# Tuning a minibinder against a DUF2786 protein

A lone tyrosine sits among the aliphatic and charged side chains of a largely helical site on the DUF2786 domain-containing protein from Haploplasma axanthum. That site is the target of a 63-residue minibinder. Every structure here is computed rather than measured, as is every verdict on whether a substitution helps, hurts or leaves binding alone.

Target sequence: MEKTNDNIKQLLEKIKALAINGVDGEKENAQLLLKKLMHKYKITDNDLEINKRDWRNVTLPRFRLHNKLFWAIIQSTYDITAYRKTSKRDVIKLFITQSELVEIIAKYNFYVYHFDVDIDAFAISFISKNKLFPVTERAGTPREMTEREYQRWLKAHAIETSKYNYNSGQLGKEQLQLDFEEKEELQWMN

Starting binder: SDELKKLMIKIIKIIRESLISKDKRKEKRKLMELIDELKRKHPDVDPEDVSDLEDFADNLVKN

Modelled complex:
């Protein structure tokens, strides 16, 4: 049993390594080749114009909250406030180097993963606080949480959310309309 | 020589662009054209370098 378990672990590690090398291995091989050729032929970053700024296409996330995160990362990483629109709705041009573009994208990919985890935790906390559970119970017997589900529950439990009373006439639809109009005015002023 | 270095710079630029390009076939064609030029204009170039470049270009378009 223990030998069989160790063999399965080794097989899974080999499969994982092959998948990584199938994607990232090609990038690593390319980087090694470039490093060798640049050294051998005395080619510098300046020769490659790596630090050349140019108007470069950047695809904006379509989800509103991801868009906010992406812009925050751009502005916090490199003081970049100017952009140009393109014919595509979700593509803009930024005046940046290629290295700056790669850094922005790498940061976004890192933070958006954690951002989505926190959004999910907030949603769980909000739904629970406001007791918005299914009217008809459809799930069978409760099952044990996975480690991922448990960590999400812990995070949700720690998030402070507000309780609202739909039947008390609390503001909702009208407040949302005001917030929308105020947001468009701010966007217009940029 | 400066001409060899200039050609190698062009090749390196295409390799870097190919890593982020969605059109890998276009980059492969450009790269193969430059490799052929390298072999033709600089027949004394290290054959290992040519082989490495050809291997990279061949693997650029994979299923």
């Amino acid at each position: 049993m223990e030998k069989t378990n160790d063999n399965i672990k080794q097989l899974l590690e080999k499969i994982k390594a092959l998948a990584i090398n199938g994607v990232d291995g090609e990038k690593e091989n390319a980087q090694l080749l470039l490093k060798k050729l640049m050294h051998k032929y005395k080619i510098t970053d300046n020769d490659l114009e790596i630090n050349k700024r140019d108007w470069r296409n950047v695809t904006l996330p379509r989800f509103r909250l991801h868009n906010k995160l992406f812009w925050a990362i751009i502005q916090s990483t490199y003081d970049i406030t100017a952009y140009r629109k393109t014919s595509k709705r979700d593509v803009i041009k930024l005046f940046i180097t290629q290295s700056e573009l790669v850094e922005i994208i790498a940061k976004y990919n890192f933070y958006v993963y954690h951002f989505d985890v926190d959004i999910d935790a907030f949603a769980i906390s909000f739904i629970s606080k406001n007791k918005l559970f299914p009217v008809t119970e459809r799930a069978g017997t409760p099952r044990e949480m996975t480690e991922r589900e448990y960590q999400r529950w812990l995070k949700a439990h720690a998030i402070e959310t507000s309780k609202y009373n739909y039947n008390s006439g609390q503001l909702g639809k009208e407040q949302l309309q005001l917030d929308f109009e105020e947001k468009e005015e701010l966007q217009w002023m940029n | 020589s400066d001409e060899l270095k200039k050609l190698m710079i062009k090749i390196i630029k295409i390799i870097r662009e190919s890593l982020i390009s969605k059109d890998k076939r276009k980059e492969k064609r450009k790269l193969m054209e430059l490799i052929d030029e390298l072999k033709r204009k600089h027949p004394d170039v290290d054959p290992e370098d040519v082989s490495d470049l050809e291997d990279f270009a061949d693997n650029l378009v994979k299923n």

At the start, the binder's first helix lays L4 and M8 against that tyrosine, Y41, and I12 against target L34, L37, I43 and L48. Its third helix adds D49, paired with target K40, and F56, resting on target A30 and L33. Each round makes substitutions in the reference, the best design so far.

Round 1. K13->I in helix 1 and D52->V in helix 3 leave predicted affinity about the same. Position 13 gives up its salt bridge to target E49, keeps target L48 and reaches N51, while V52 settles against target L33. The pose also shifts, so the gains and losses are hard to separate. The starting design remains the reference.

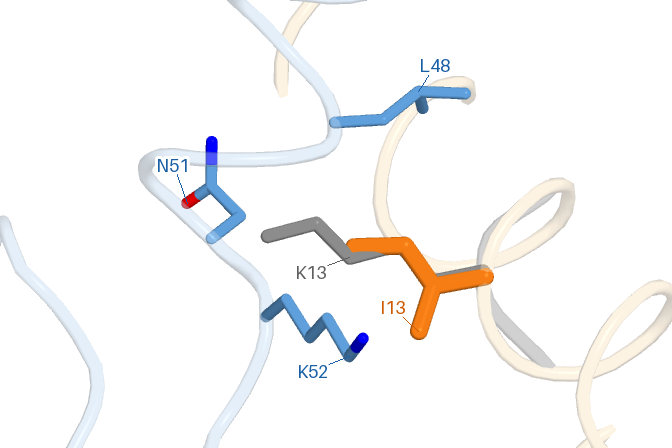
K13->I near target L48, N51 and K52, with the old binder overlaid on the new pose, the old side chain gray, the new one orange and target residues blue. Each close-up shows one of several predicted models, with close polar atoms joined by dashes; only those that persist from model to model count as bonds in the text.

Round 2. With I9->F and D52->Y, the design is predicted to bind worse. Both rings find extra contacts, F9 with target L48 and Y52 with target L33 and K36, but binder K5 and K13 lose their salt bridges to target D47 and E49. The added bulk may cost more in charge pairing than it returns in packing.

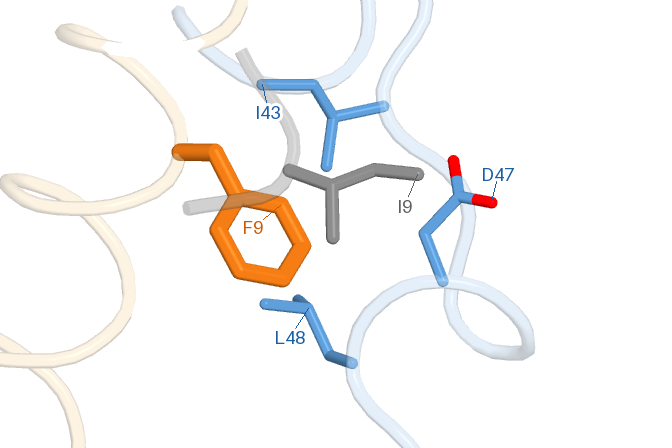
I9->F beside target I43, D47 and L48.

Round 3. L4->E and R16->I, both in helix 1, make predicted affinity rise sharply. E4 still lies against target Y41 and adds a hydrogen bond to it. Where R16 leaned on target I50, I16 meets target L34 and Q98, and binder I20 now reaches target L101. A branched hydrocarbon plausibly suits this greasy patch better than a long, charged arginine, though the round cannot divide the credit. Both substitutions enter the reference.

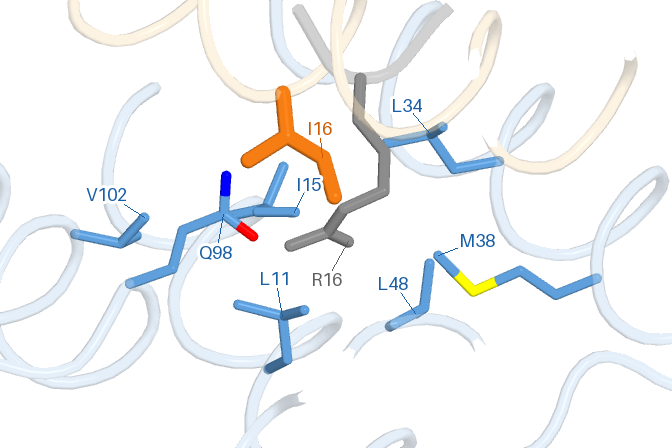
R16->I among target L11, I15, L34, M38, L48, Q98 and V102.

Round 4. The modelled interaction holds steady after V45->I in a loop and F56->E in helix 3. Position 45 still only grazes target Y41. E56 keeps the ring's contacts with target A30 and L33, despite bringing its negative charge near target E26, so an aromatic side chain seems optional here.

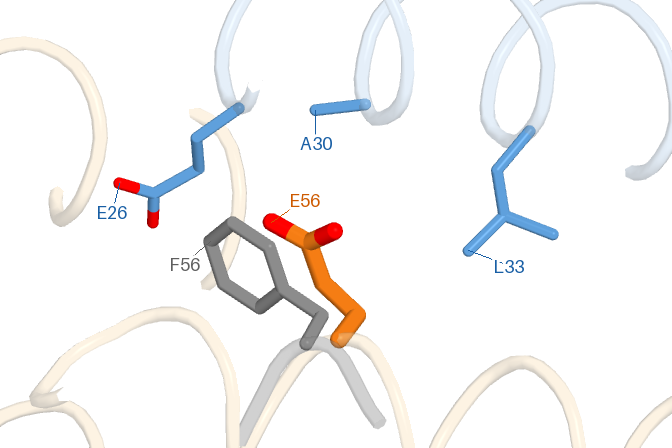
F56->E with target E26, A30 and L33.

Round 5. L19->M and L60->V make little difference to predicted binding. In helix 1, M19 stays on target I15 and A30 but lets go of K27. In helix 3, position 60 hardly reaches target E26 with either side chain. Both swaps keep hydrophobic character, which may be why they are tolerated.

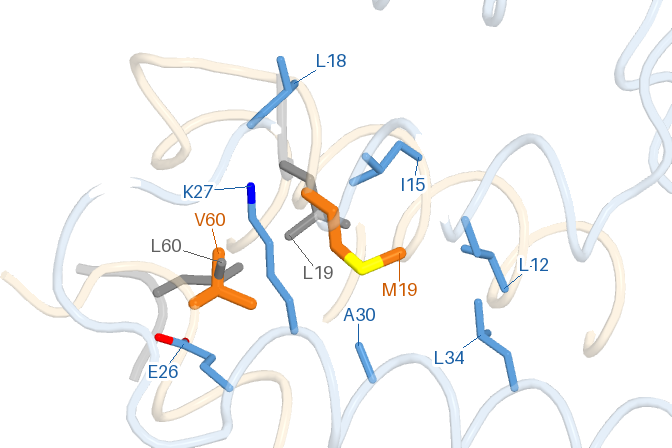
L19->M and L60->V, with target residues including I15, E26, K27 and A30.

Round 6. E4->W with N59->Y is predicted to bind about as well as the reference. W4 lies against target Y41 without the hydrogen bond, while Y59 in helix 3 makes fuller contact with target E26. Binder D49 and L53 both lose touch with target L37, perhaps offsetting whatever the larger rings add.

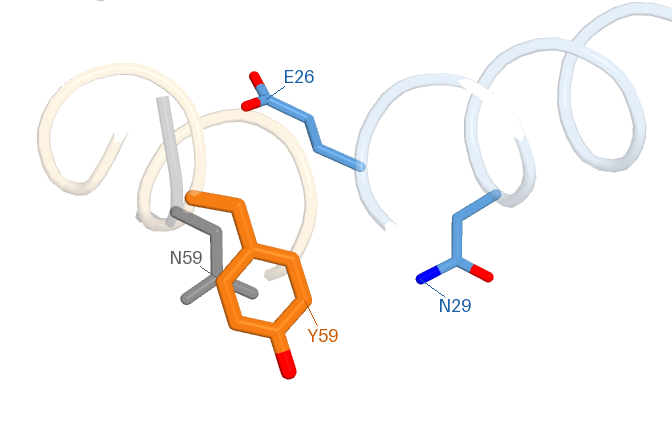
N59->Y next to target E26 and N29.

Round 7. Predicted affinity hardly moves with E17->K in helix 1 and P47->K in helix 3. E17 only brushes target Q98, K17 finds no lasting partner, and position 47 has none before or after. These positions probably lie too far from the interface for their charge to matter.

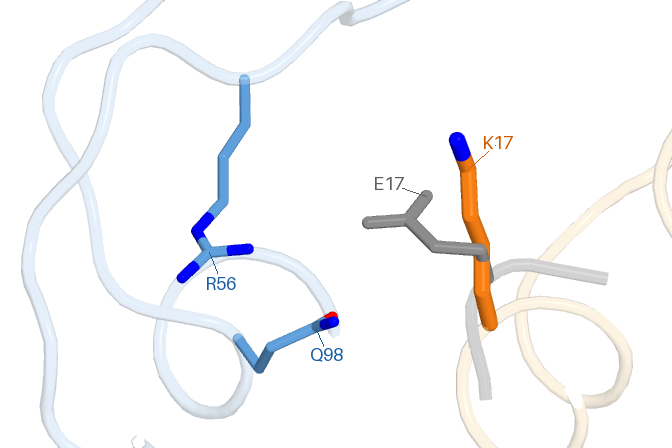
E17->K with target R56 and Q98.

Round 8. V45->E and L60->M leave the modelled interaction about as strong as before. E45 forms a salt bridge with target K40 and a hydrogen bond with Y41, but binder D46 loses its own bridge to K40. One acid appears simply to replace another. M60, like the leucine, only skims target E26.

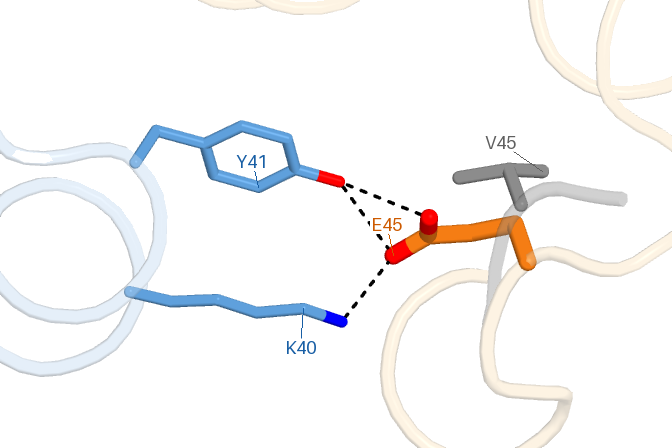
V45->E beside target K40 and Y41.

Round 9. After N59->Q and K62->L, near the binder's C-terminus, predicted binding is essentially unchanged. Q59 rests on target E26 and hydrogen bonds to N29, while L62 drops the lysine's faint contact with E26. An exposed hydrogen bond competes with water, which may explain the lack of gain.

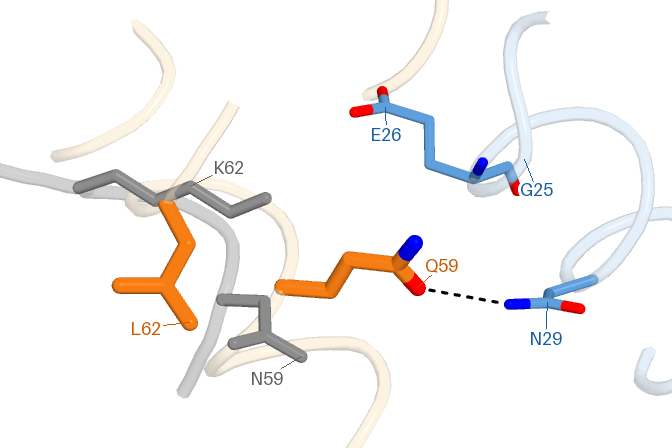
N59->Q and K62->L with target G25, E26 and N29.

Round 10. Predicted affinity falls steeply with I16->K and V45->Y. K16 still touches target L34 but trades Q98 for L48, and Y45 loses the valine's marginal contact with target Y41. The likelier cause is the charge placed among hydrophobic residues at position 16, although the tyrosine could contribute.

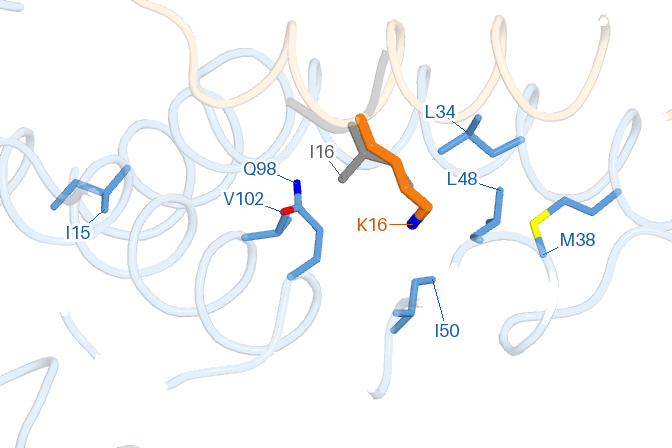
I16->K amid target residues including L34, L48 and Q98.

Round 11. The modelled interaction gets weaker with I16->Q and F56->Y. Y56 covers target A30 and L33 just as the phenylalanine does. Q16, however, exchanges firm packing on target L34 and Q98 for glancing contacts around the patch, suggesting that a polar amide fits poorly there even without a charge.

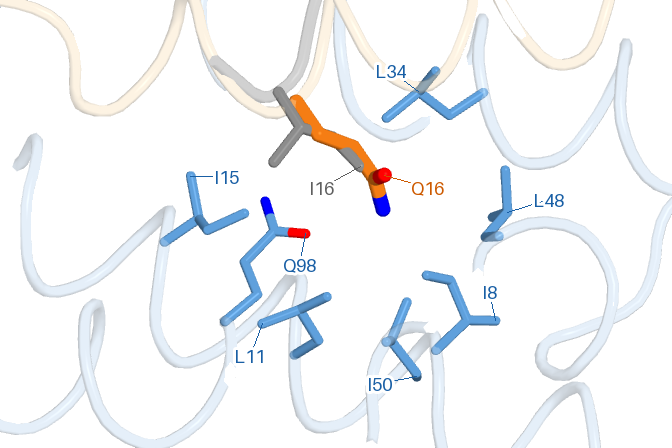
I16->Q among target I8, L11, I15, L34, L48, I50 and Q98.

Round 12. E4->D and L60->M give much the same predicted affinity. The shorter D4 scarcely reaches target Y41 and loses the hydrogen bond, while M60 stays at the fringe of target E26. As in round 6, that bond looks dispensable, which points toward position 16 as the main source of the gain in round 3.

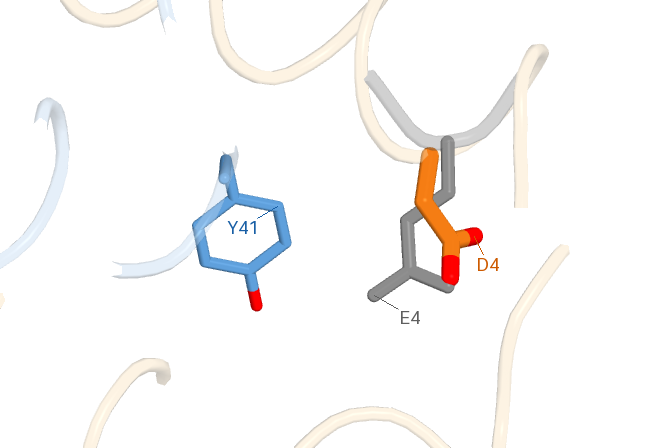
E4->D next to target Y41.

Round 13. A binder carrying I16->A and L60->M is predicted to bind worse. A16 no longer reaches target L34 or Q98 and merely grazes target I15, while position 60 keeps its faint contact. Since L60->M also appears in two neutral rounds, the alanine is the probable cause: it is nonpolar, but seems too small to fill the space.

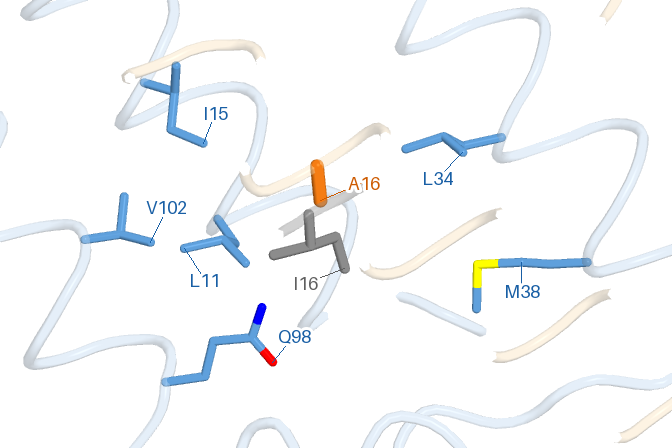
I16->A with target L11, I15, L34, M38, Q98 and V102.

Round 14. K5->Q and I12->Y, both in helix 1, keep predicted affinity level. Q5 hydrogen bonds to the target backbone at Y41 and K42 but loses the salt bridge to D47 and the contact with I43. Y12 keeps target L34, M38 and L48, adds L37 and I43, and hydrogen bonds to the L34 backbone. Binder K13 also loses its bridge to target E49, so broader packing may be balancing lost charge pairs.

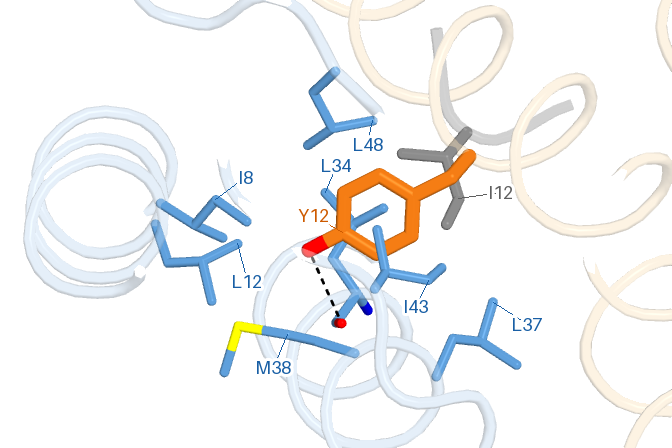
I12->Y among target residues including L34, L37, M38, I43 and L48.

Round 15. With M8->I in helix 1 and K22->V in the following loop, the modelled interaction gets stronger. I8 keeps target Y41 but gives up L37, as do binder D49 and L53. V22 rests on target T59, where the lysine had no stable contact, and binder I16 gains target I15. Extending the interface into the loop may outweigh the losses, but neither substitution is tested alone. Both join the reference.

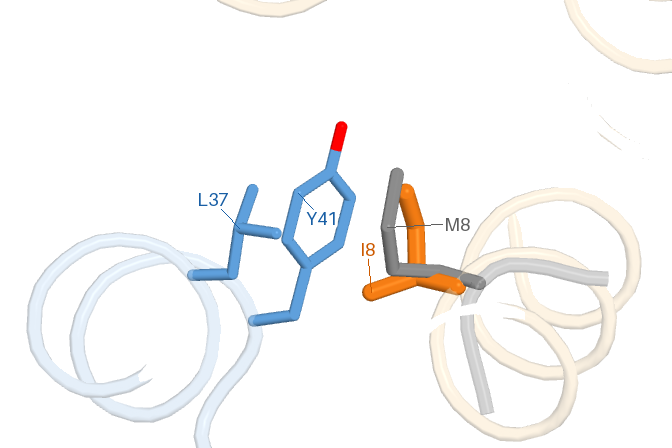
M8->I beside target L37 and Y41.

Round 16. I8->L and I9->R lower predicted affinity from that of the new reference. L8 stays on target Y41. R9 forms a salt bridge with target D47 and touches L48 but leaves I43. Binder E4 also comes away from Y41, while D49 gains contacts nearby. The new charge pair may be a poor trade for hydrophobic packing on I43.

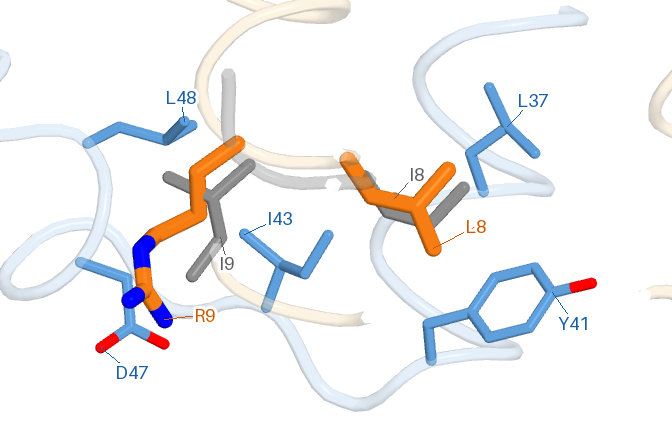
I8->L and I9->R with target L37, Y41, I43, D47 and L48.

Round 17. I9->R paired with I12->V is also predicted to bind worse. R9 again bridges to target D47 and abandons I43. The smaller V12 gains target L37 but loses M38 and I43, and binder K5 slips off I43 too. Uncovering that residue is a plausible thread through both arginine designs, though each carries a second substitution.

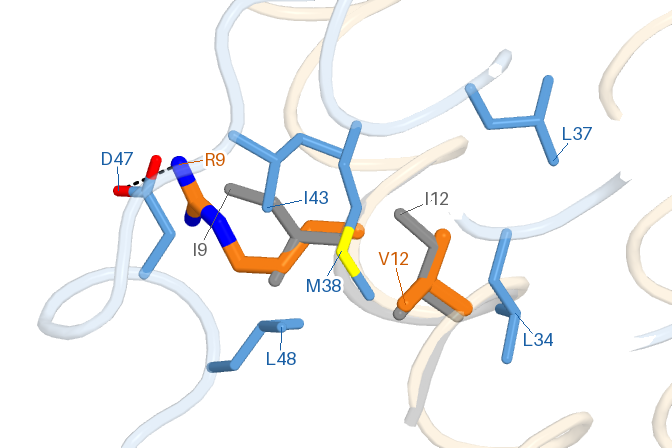
I9->R and I12->V with target L34, L37, M38, I43, D47 and L48.

The best design overall comes from round 15. It carries L4->E, M8->I, R16->I and K22->V, has a confidently modelled interface, and is predicted to bind far better than the start.

Final binder: SDEEKKLIIKIIKIIIESLISVDKRKEKRKLMELIDELKRKHPDVDPEDVSDLEDFADNLVKN

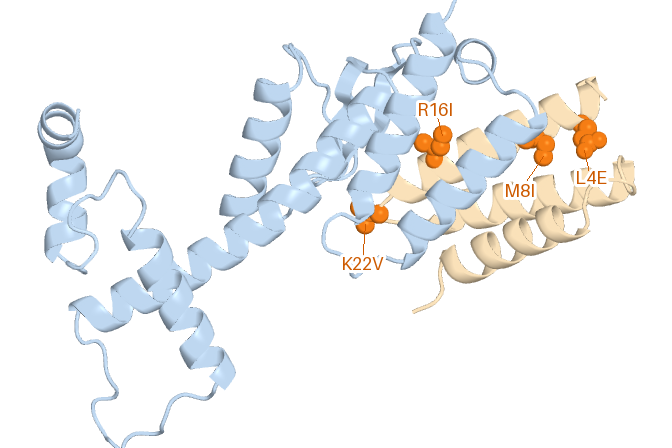
The final complex, with the target pale blue, the binder pale orange and the side chains that differ from the start as orange spheres.

Against this target, the predictions favor an aliphatic stripe along helix 1. The clearest preference is isoleucine at binder position 16, against target I15, L34 and Q98; designs with arginine, lysine, glutamine or alanine there all fare worse. Isoleucine is also favored at position 9, on target I43, over phenylalanine or arginine. Position 12 seems to need enough bulk to reach target M38, as isoleucine and tyrosine do. Binder I20 continues the stripe onto target L101, V102 and I105, and I8 and V22, favored as a pair, meet target Y41 and T59.

Around that core, the best model pairs binder K5 and K13 with target D47 and E49, and binder D46, D49 and D52 with the target's K36 and K40 patch. Extra polar contacts at the rim bring no evident gain, and positions 4, 56, 59 and 60 accept varied side chains. The predictions favor keeping the hydrophobic center filled and avoiding charged or undersized residues within it.